The starting design was a nanobody set against an Rrf2 family transcriptional regulator from Brachyspira, or possibly one domain of it. All structures and binding effects described here were computed, and none was measured.

Target sequence: MMYKIKVKSKYLTGINKMIIWVLNNDYHRPKDIFNILKIFYSNTLKIYIQNMLELNLLCIKKVNGIGGIYVNKNFDGEYFYLNIEDDSINLNSLDKKEKCKIIKNNLINKSTIKALSLKNISVCY

Starting nanobody, numbered sequentially along the chain: QVQLQESGGGLVQPGGSLRLSCAASGDISNVLRSGWYRQAPGHQRELVAVKSNVLSDIYTESVKGRFTISRDNARKMVYLQMNSLKPEDTAVYYCNARLLLFGSDDVSLEDYWGQGTQVTVSS

Modelled complex:
Amino acid sequence: MMYKIKVKSKYLTGINKMIIWVLNNDYHRPKDIFNILKIFYSNTLKIYIQNMLELNLLCIKKVNGIGGIYVNKNFDGEYFYLNIEDDSINLNSLDKKEKCKIIKNNLINKSTIKALSLKNISVCY
Amino acid sequence: QVQLQESGGGLVQPGGSLRLSCAASGDISNVLRSGWYRQAPGHQRELVAVKSNVLSDIYTESVKGRFTISRDNARKMVYLQMNSLKPEDTAVYYCNARLLLFGSDDVSLEDYWGQGTQVTVSS
Repeated sequence: MMYKIKVKSKYLTGINKMIIWVLNNDYHRPKDIFNILKIFYSNTLKIYIQNMLELNLLCIKKVNGIGGIYVNKNFDGEYFYLNIEDDSINLNSLDKKEKCKIIKNNLINKSTIKALSLKNISVCY
Repeated sequence: QVQLQESGGGLVQPGGSLRLSCAASGDISNVLRSGWYRQAPGHQRELVAVKSNVLSDIYTESVKGRFTISRDNARKMVYLQMNSLKPEDTAVYYCNARLLLFGSDDVSLEDYWGQGTQVTVSS
């Protein structure tokens, strides 16, 4: 069953959204990202990119041997999508502790749980 | 290049304490996160603790409240303070550093590992 889980608003602030916007406009190399967003200090941009990579909201992919920054395919800029193959599980019927345990066990990167608003979970059809 | 060397392992009684150290050589200015992992015989390597530059520390559930990760950038050291040790904590402990390297034309993540240090908790 596919769930969509809202990302906490503290990770979707203005700078986060501007980085996502640049990536969605197909700019993936550091030189382009930093040039487009040069109104911000480069170290500030690096910190925000580092955080989003740590949370697995962004990822690094090699295209033609060149590493670039991409939005994770399971993240749409607001919601994180998670497939839980055990259809007997209903996330919304679980208490917070059990919900967190199951989500964490189904995440590729367990750090992603820190970005997820566990009160904002819905089923995708 | 970064090289990592663990130390501080050993034999300890249940309820005892150990402090693991991870010495880094090379340029650590690009370290995104530092971590400790462990591997017991017959088990896969598991996360124990992670220290990030910007996120709160992460601990596996079985060590929360007993273990503390810390980092001293001036000395190029990462530590794992292990208190209230249990026989279940017996494993080889590995230090990890993950670096985010920005070039003008590309970006990469690189993981570096130590050789491991044995911790044995036995009466």

CDR3 made the broadest contact. Its F102 lay against target P30, F34 and K46, while its V107 touched target I60, G68 and I69 and shared a backbone hydrogen bond with G67. CDR1 and CDR2 met the target helix bearing Q50, N51, E54 and L55. Each design below carried nanobody replacements made in the parent, meaning the best design up to that point.

With S104W and V107K, computed binding went down sharply. S104 had made a backbone hydrogen bond to target K31, and V107 had occupied a largely nonpolar patch. A charged lysine plausibly suited that patch poorly, but no reliable pose emerged and the two effects could not be separated.

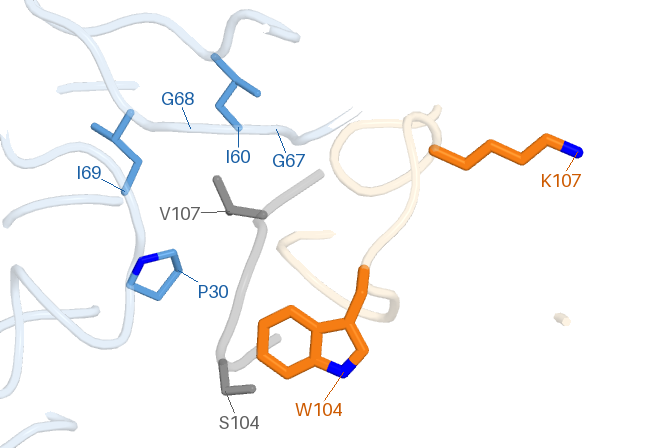
V107K and S104W laid onto the parent's pose near target P30, I60 and G67 to I69, with old side chains gray, new ones orange and target residues blue. These views use one predicted model apiece and draw its polar contacts as dashes; the text follows the consensus of the predictions, so the two can differ.

L109P was predicted to be deleterious. The leucine had rested on target I60, and the variant could not be placed with confidence. Proline restricts the backbone and may have disturbed CDR3.

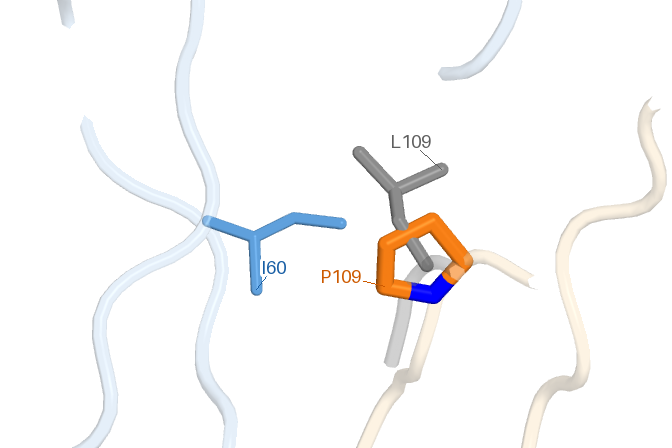
L109P beside target I60.

The pair F102H and D106L was computed to be unfavorable, and its pose was uncertain. Histidine offered a smaller, more polar ring to target P30, F34 and K46, while leucine removed a charge beside target I66 and G67. Either could have been responsible.

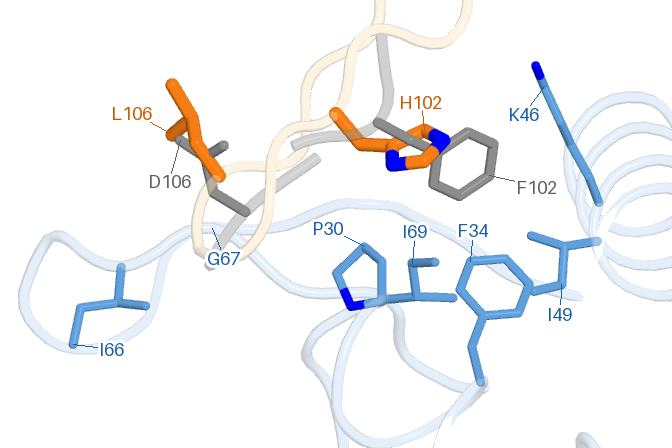
F102H and D106L with target P30, F34, K46, I66 and G67.

D57T raised computed binding and gave a new parent. The aspartate had only grazed target K114, and threonine made no lasting contact, so the benefit was probably indirect. The pose shifted: nanobody V54 reached target T112, S56 traded target K114 for L107, and nanobody L55 lost its packing.

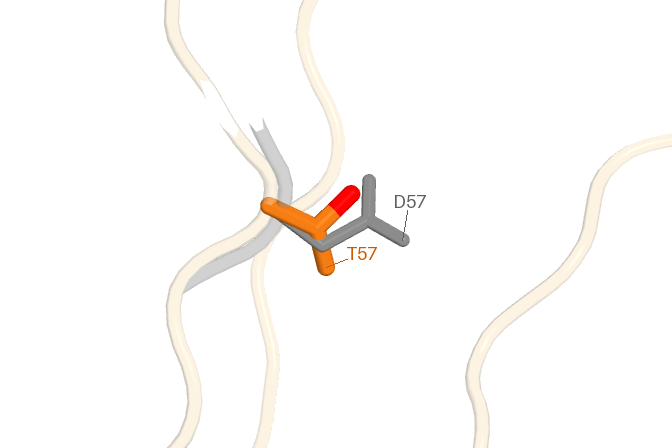
D57T, with the old binder laid onto the new pose and no target residue close enough to draw.

S56P with F102W was predicted to be beneficial, and both were carried forward. Tryptophan kept the phenylalanine's contacts, added target I49 and I69, and hydrogen-bonded to target Q50, as suits a larger ring with an NH donor. Proline gave up the serine's bonds to target N106 and L107 as the pose moved. The tryptophan seemed the likelier contributor, although it was not tested alone.

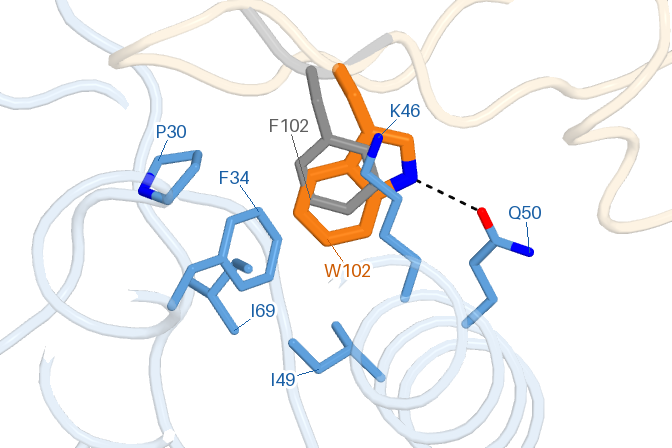
F102W among target P30, F34, K46, I49, Q50 and I69.

Computed binding fell with L32K. Leucine had packed against target Q50 and E54, whereas lysine lay against L53 and E54 without forming a salt bridge. Nanobody W102 also lost its bond to target Q50, so the new charge may have unsettled its neighbors for little return.

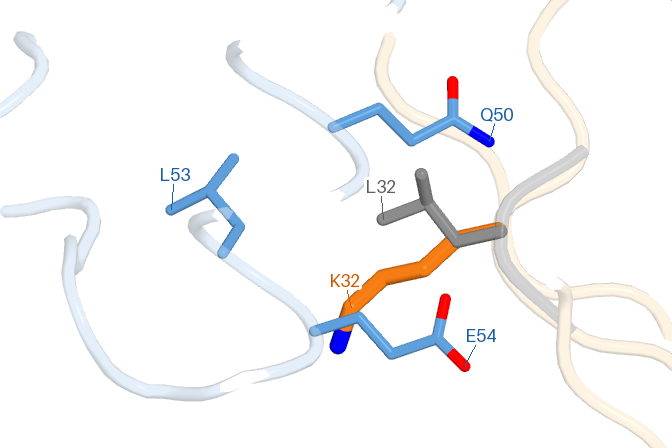
L32K near target Q50, L53 and E54, with the old binder laid onto the new pose.

N53Y with V54R was computed to be unfavorable. Both original residues had hydrogen-bonded to target E54. In a shifted pose, the bulkier pair still touched it but lost those bonds, along with the valine's contact with target N51.

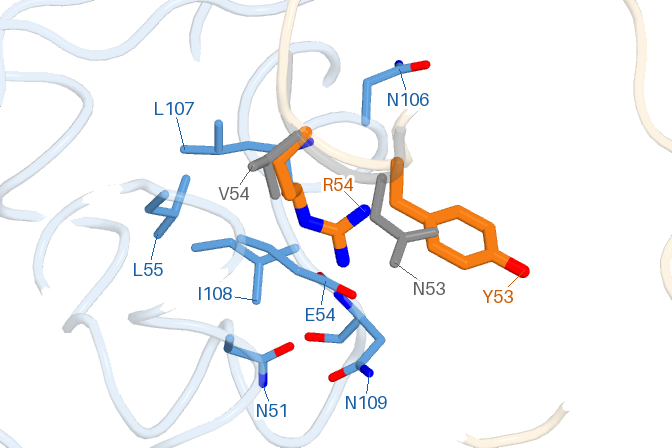
V54R and N53Y near target N51, E54 and L55, with the old binder laid onto the new pose.

D105F and D106E together were predicted to be neutral, and the parent was retained. Phenylalanine exchanged a salt bridge with target R29 for packing on K31, while glutamate added a hydrogen bond to the backbone of target G67. Gains and losses may have canceled.

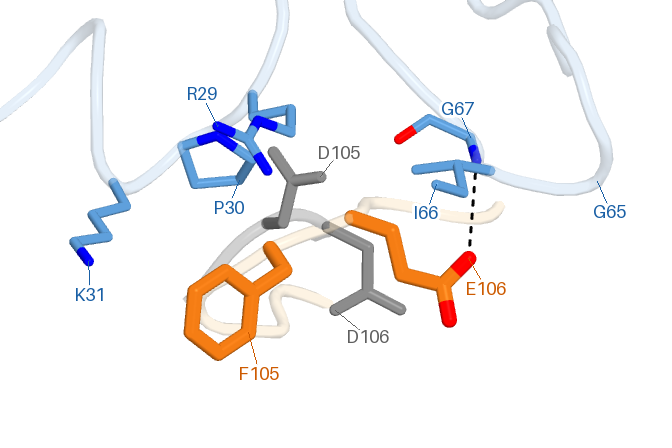
D105F and D106E with target R29, K31 and G67.

For V54R with W102Y, computed binding went down. Tyrosine held target P30, F34 and K46 but lost I49, I69 and the hydrogen bond to Q50. As the pose shifted, arginine kept only target N51 of the valine's partners. Both sites thus lost contact, and either could account for the decline.

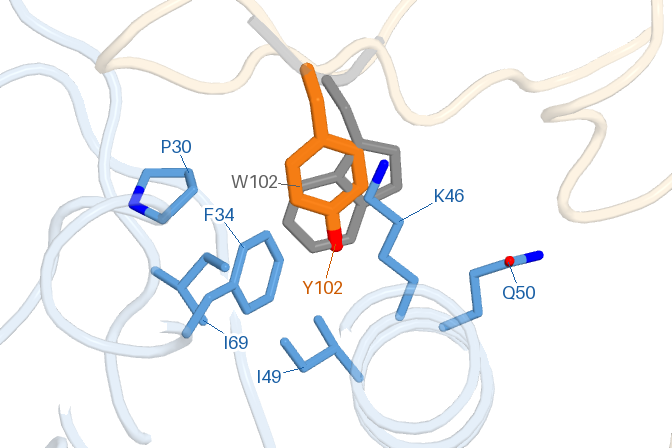
W102Y among target P30, F34, K46, I49, Q50 and I69.

L55I with L100V was computed to be favorable and became the parent. Isoleucine packed against target E54 and L55, which the leucine had hardly reached, perhaps because its branching fitted the helix surface better. The smaller valine kept target Q50 but released L53 and I60. Nanobody R33 gained a salt bridge to target E54, while N53 and V54 lost their backbone bonds to it.

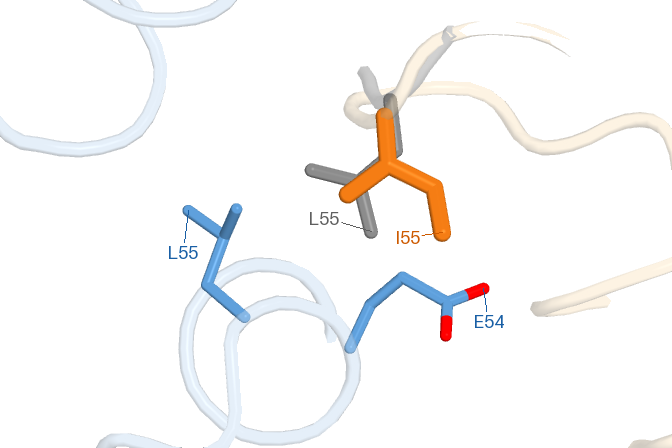
L55I beside target E54 and L55, with the old binder laid onto the new pose.

G103N left computed binding essentially unchanged and was not kept. Glycine and asparagine alike only brushed target P30, consistent with a position contributing little direct contact.

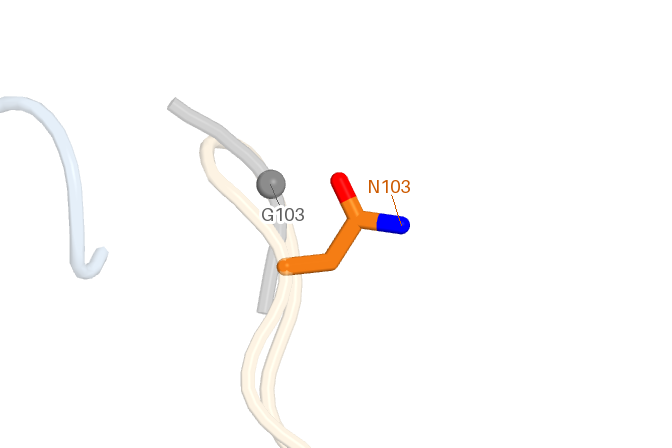
G103N, with no target residue close enough to draw.

V54Y with L109R was predicted to be strongly deleterious. Tyrosine hydrogen-bonded to target N51 and reached S111, T112 and A115, but arginine lost the leucine's packing on target I60, and nanobody R33 lost its salt bridge. A charge beside nonpolar I60 may have been costly, or the large ring may have crowded CDR2. More contacts at one position did not ensure a better prediction.

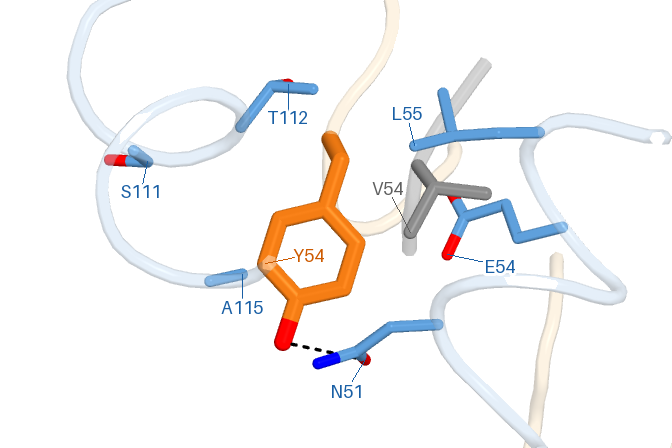
V54Y with target N51, E54, L55, S111, T112 and A115.

Computed binding went up with N30G and R33Q, and this design became the parent. Glycine largely withdrew from target Q50, and glutamine gave up the salt bridge to target E54. Meanwhile, the backbone of nanobody N53, V54 and I55 gained hydrogen bonds to that glutamate. Removing the arginine may have freed E54 for CDR2, though neither replacement was isolated.

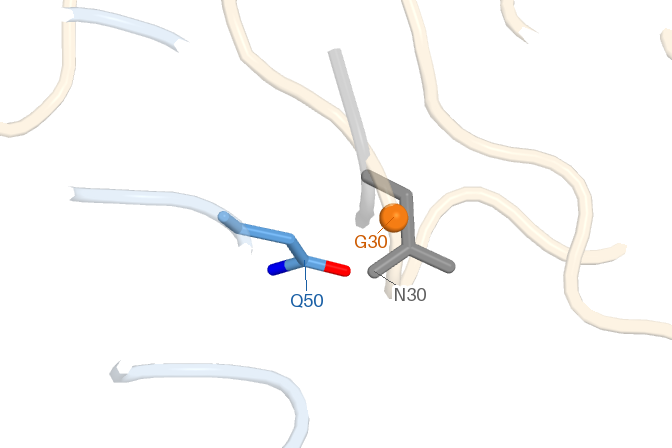
N30G beside target Q50.

N53S with P56A was computed to be unfavorable. The backbone bond at nanobody position 53 moved from target E54 to N109, and alanine lost the contact that proline now made with target K114. Nanobody V54 and I55 also lost their bonds to E54, suggesting an altered loop conformation.

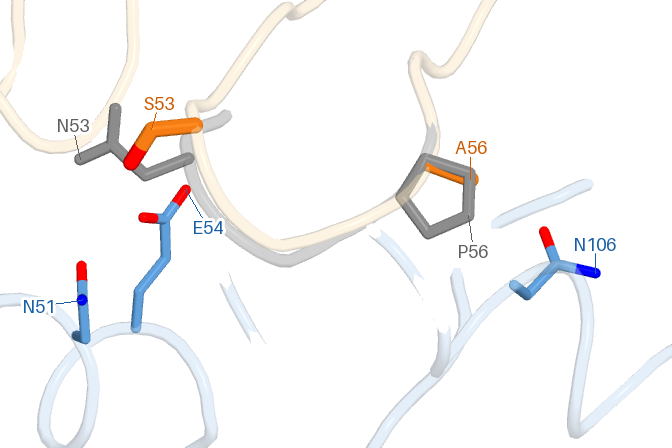
N53S and P56A near target N51, E54 and N106, with the old binder laid onto the new pose.

G30R lowered computed binding. Like glycine, arginine scarcely touched target Q50, so its direct contacts did not explain the result. Nanobody I55 lost both its packing and its backbone bond with target E54, hinting at an indirect effect.

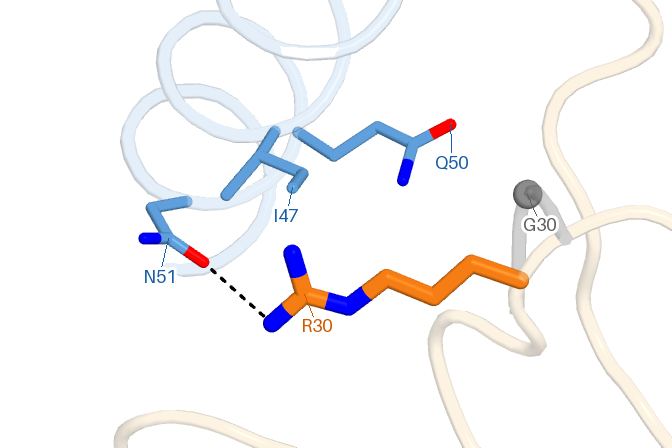
G30R near target I47, Q50 and N51.

N53P with L109P was computed to be highly unfavorable. Proline has no backbone NH to donate, and the bonds from nanobody residues 53 to 55 to target E54 all disappeared. P109 did pack on target I60, but this replacement had already been predicted to be deleterious alone.

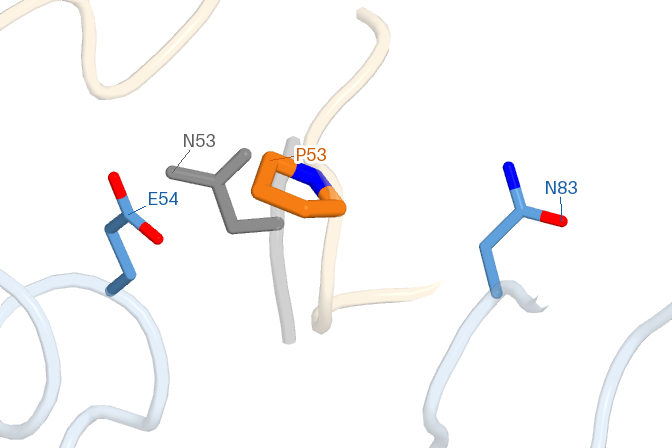
N53P with target E54 and N83, with the old binder laid onto the new pose.

The best design overall carried N30G, R33Q, L55I, S56P, D57T, L100V and F102W. Its computed binding was far above that of the start, and its interface was predicted with confidence.

Final nanobody: QVQLQESGGGLVQPGGSLRLSCAASGDISGVLQSGWYRQAPGHQRELVAVKSNVIPTIYTESVKGRFTISRDNARKMVYLQMNSLKPEDTAVYYCNARLVLWGSDDVSLEDYWGQGTQVTVSS

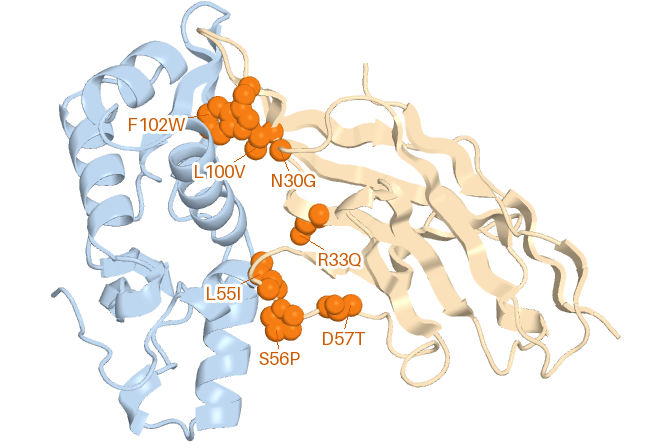
The final complex, with the target pale blue, the binder pale orange and side chains that differ from the start as orange spheres.

The predictions favored a binder anchored in two regions. In CDR3, they favored a large aromatic at position 102, best tryptophan, covering target P30, F34, K46 and I49 and bonding to Q50. Beside it, valines at 100 and 107 met target I60, and the backbone at 104 and 107 paired with target K31 and G67. In CDR2, they favored N53 followed by the compact, nonpolar V54 and I55, with their backbone bonded to target E54, and P56 against target K114. Salt bridges to target R29 and E54 appeared dispensable. Lysine at nanobody position 32, arginine at 30 and proline at 109 were each disfavored alone. Bulky residues at 54, proline at 53, smaller rings at 102 and positive charge at 107 or 109 also looked best avoided, although that evidence came only from paired replacements.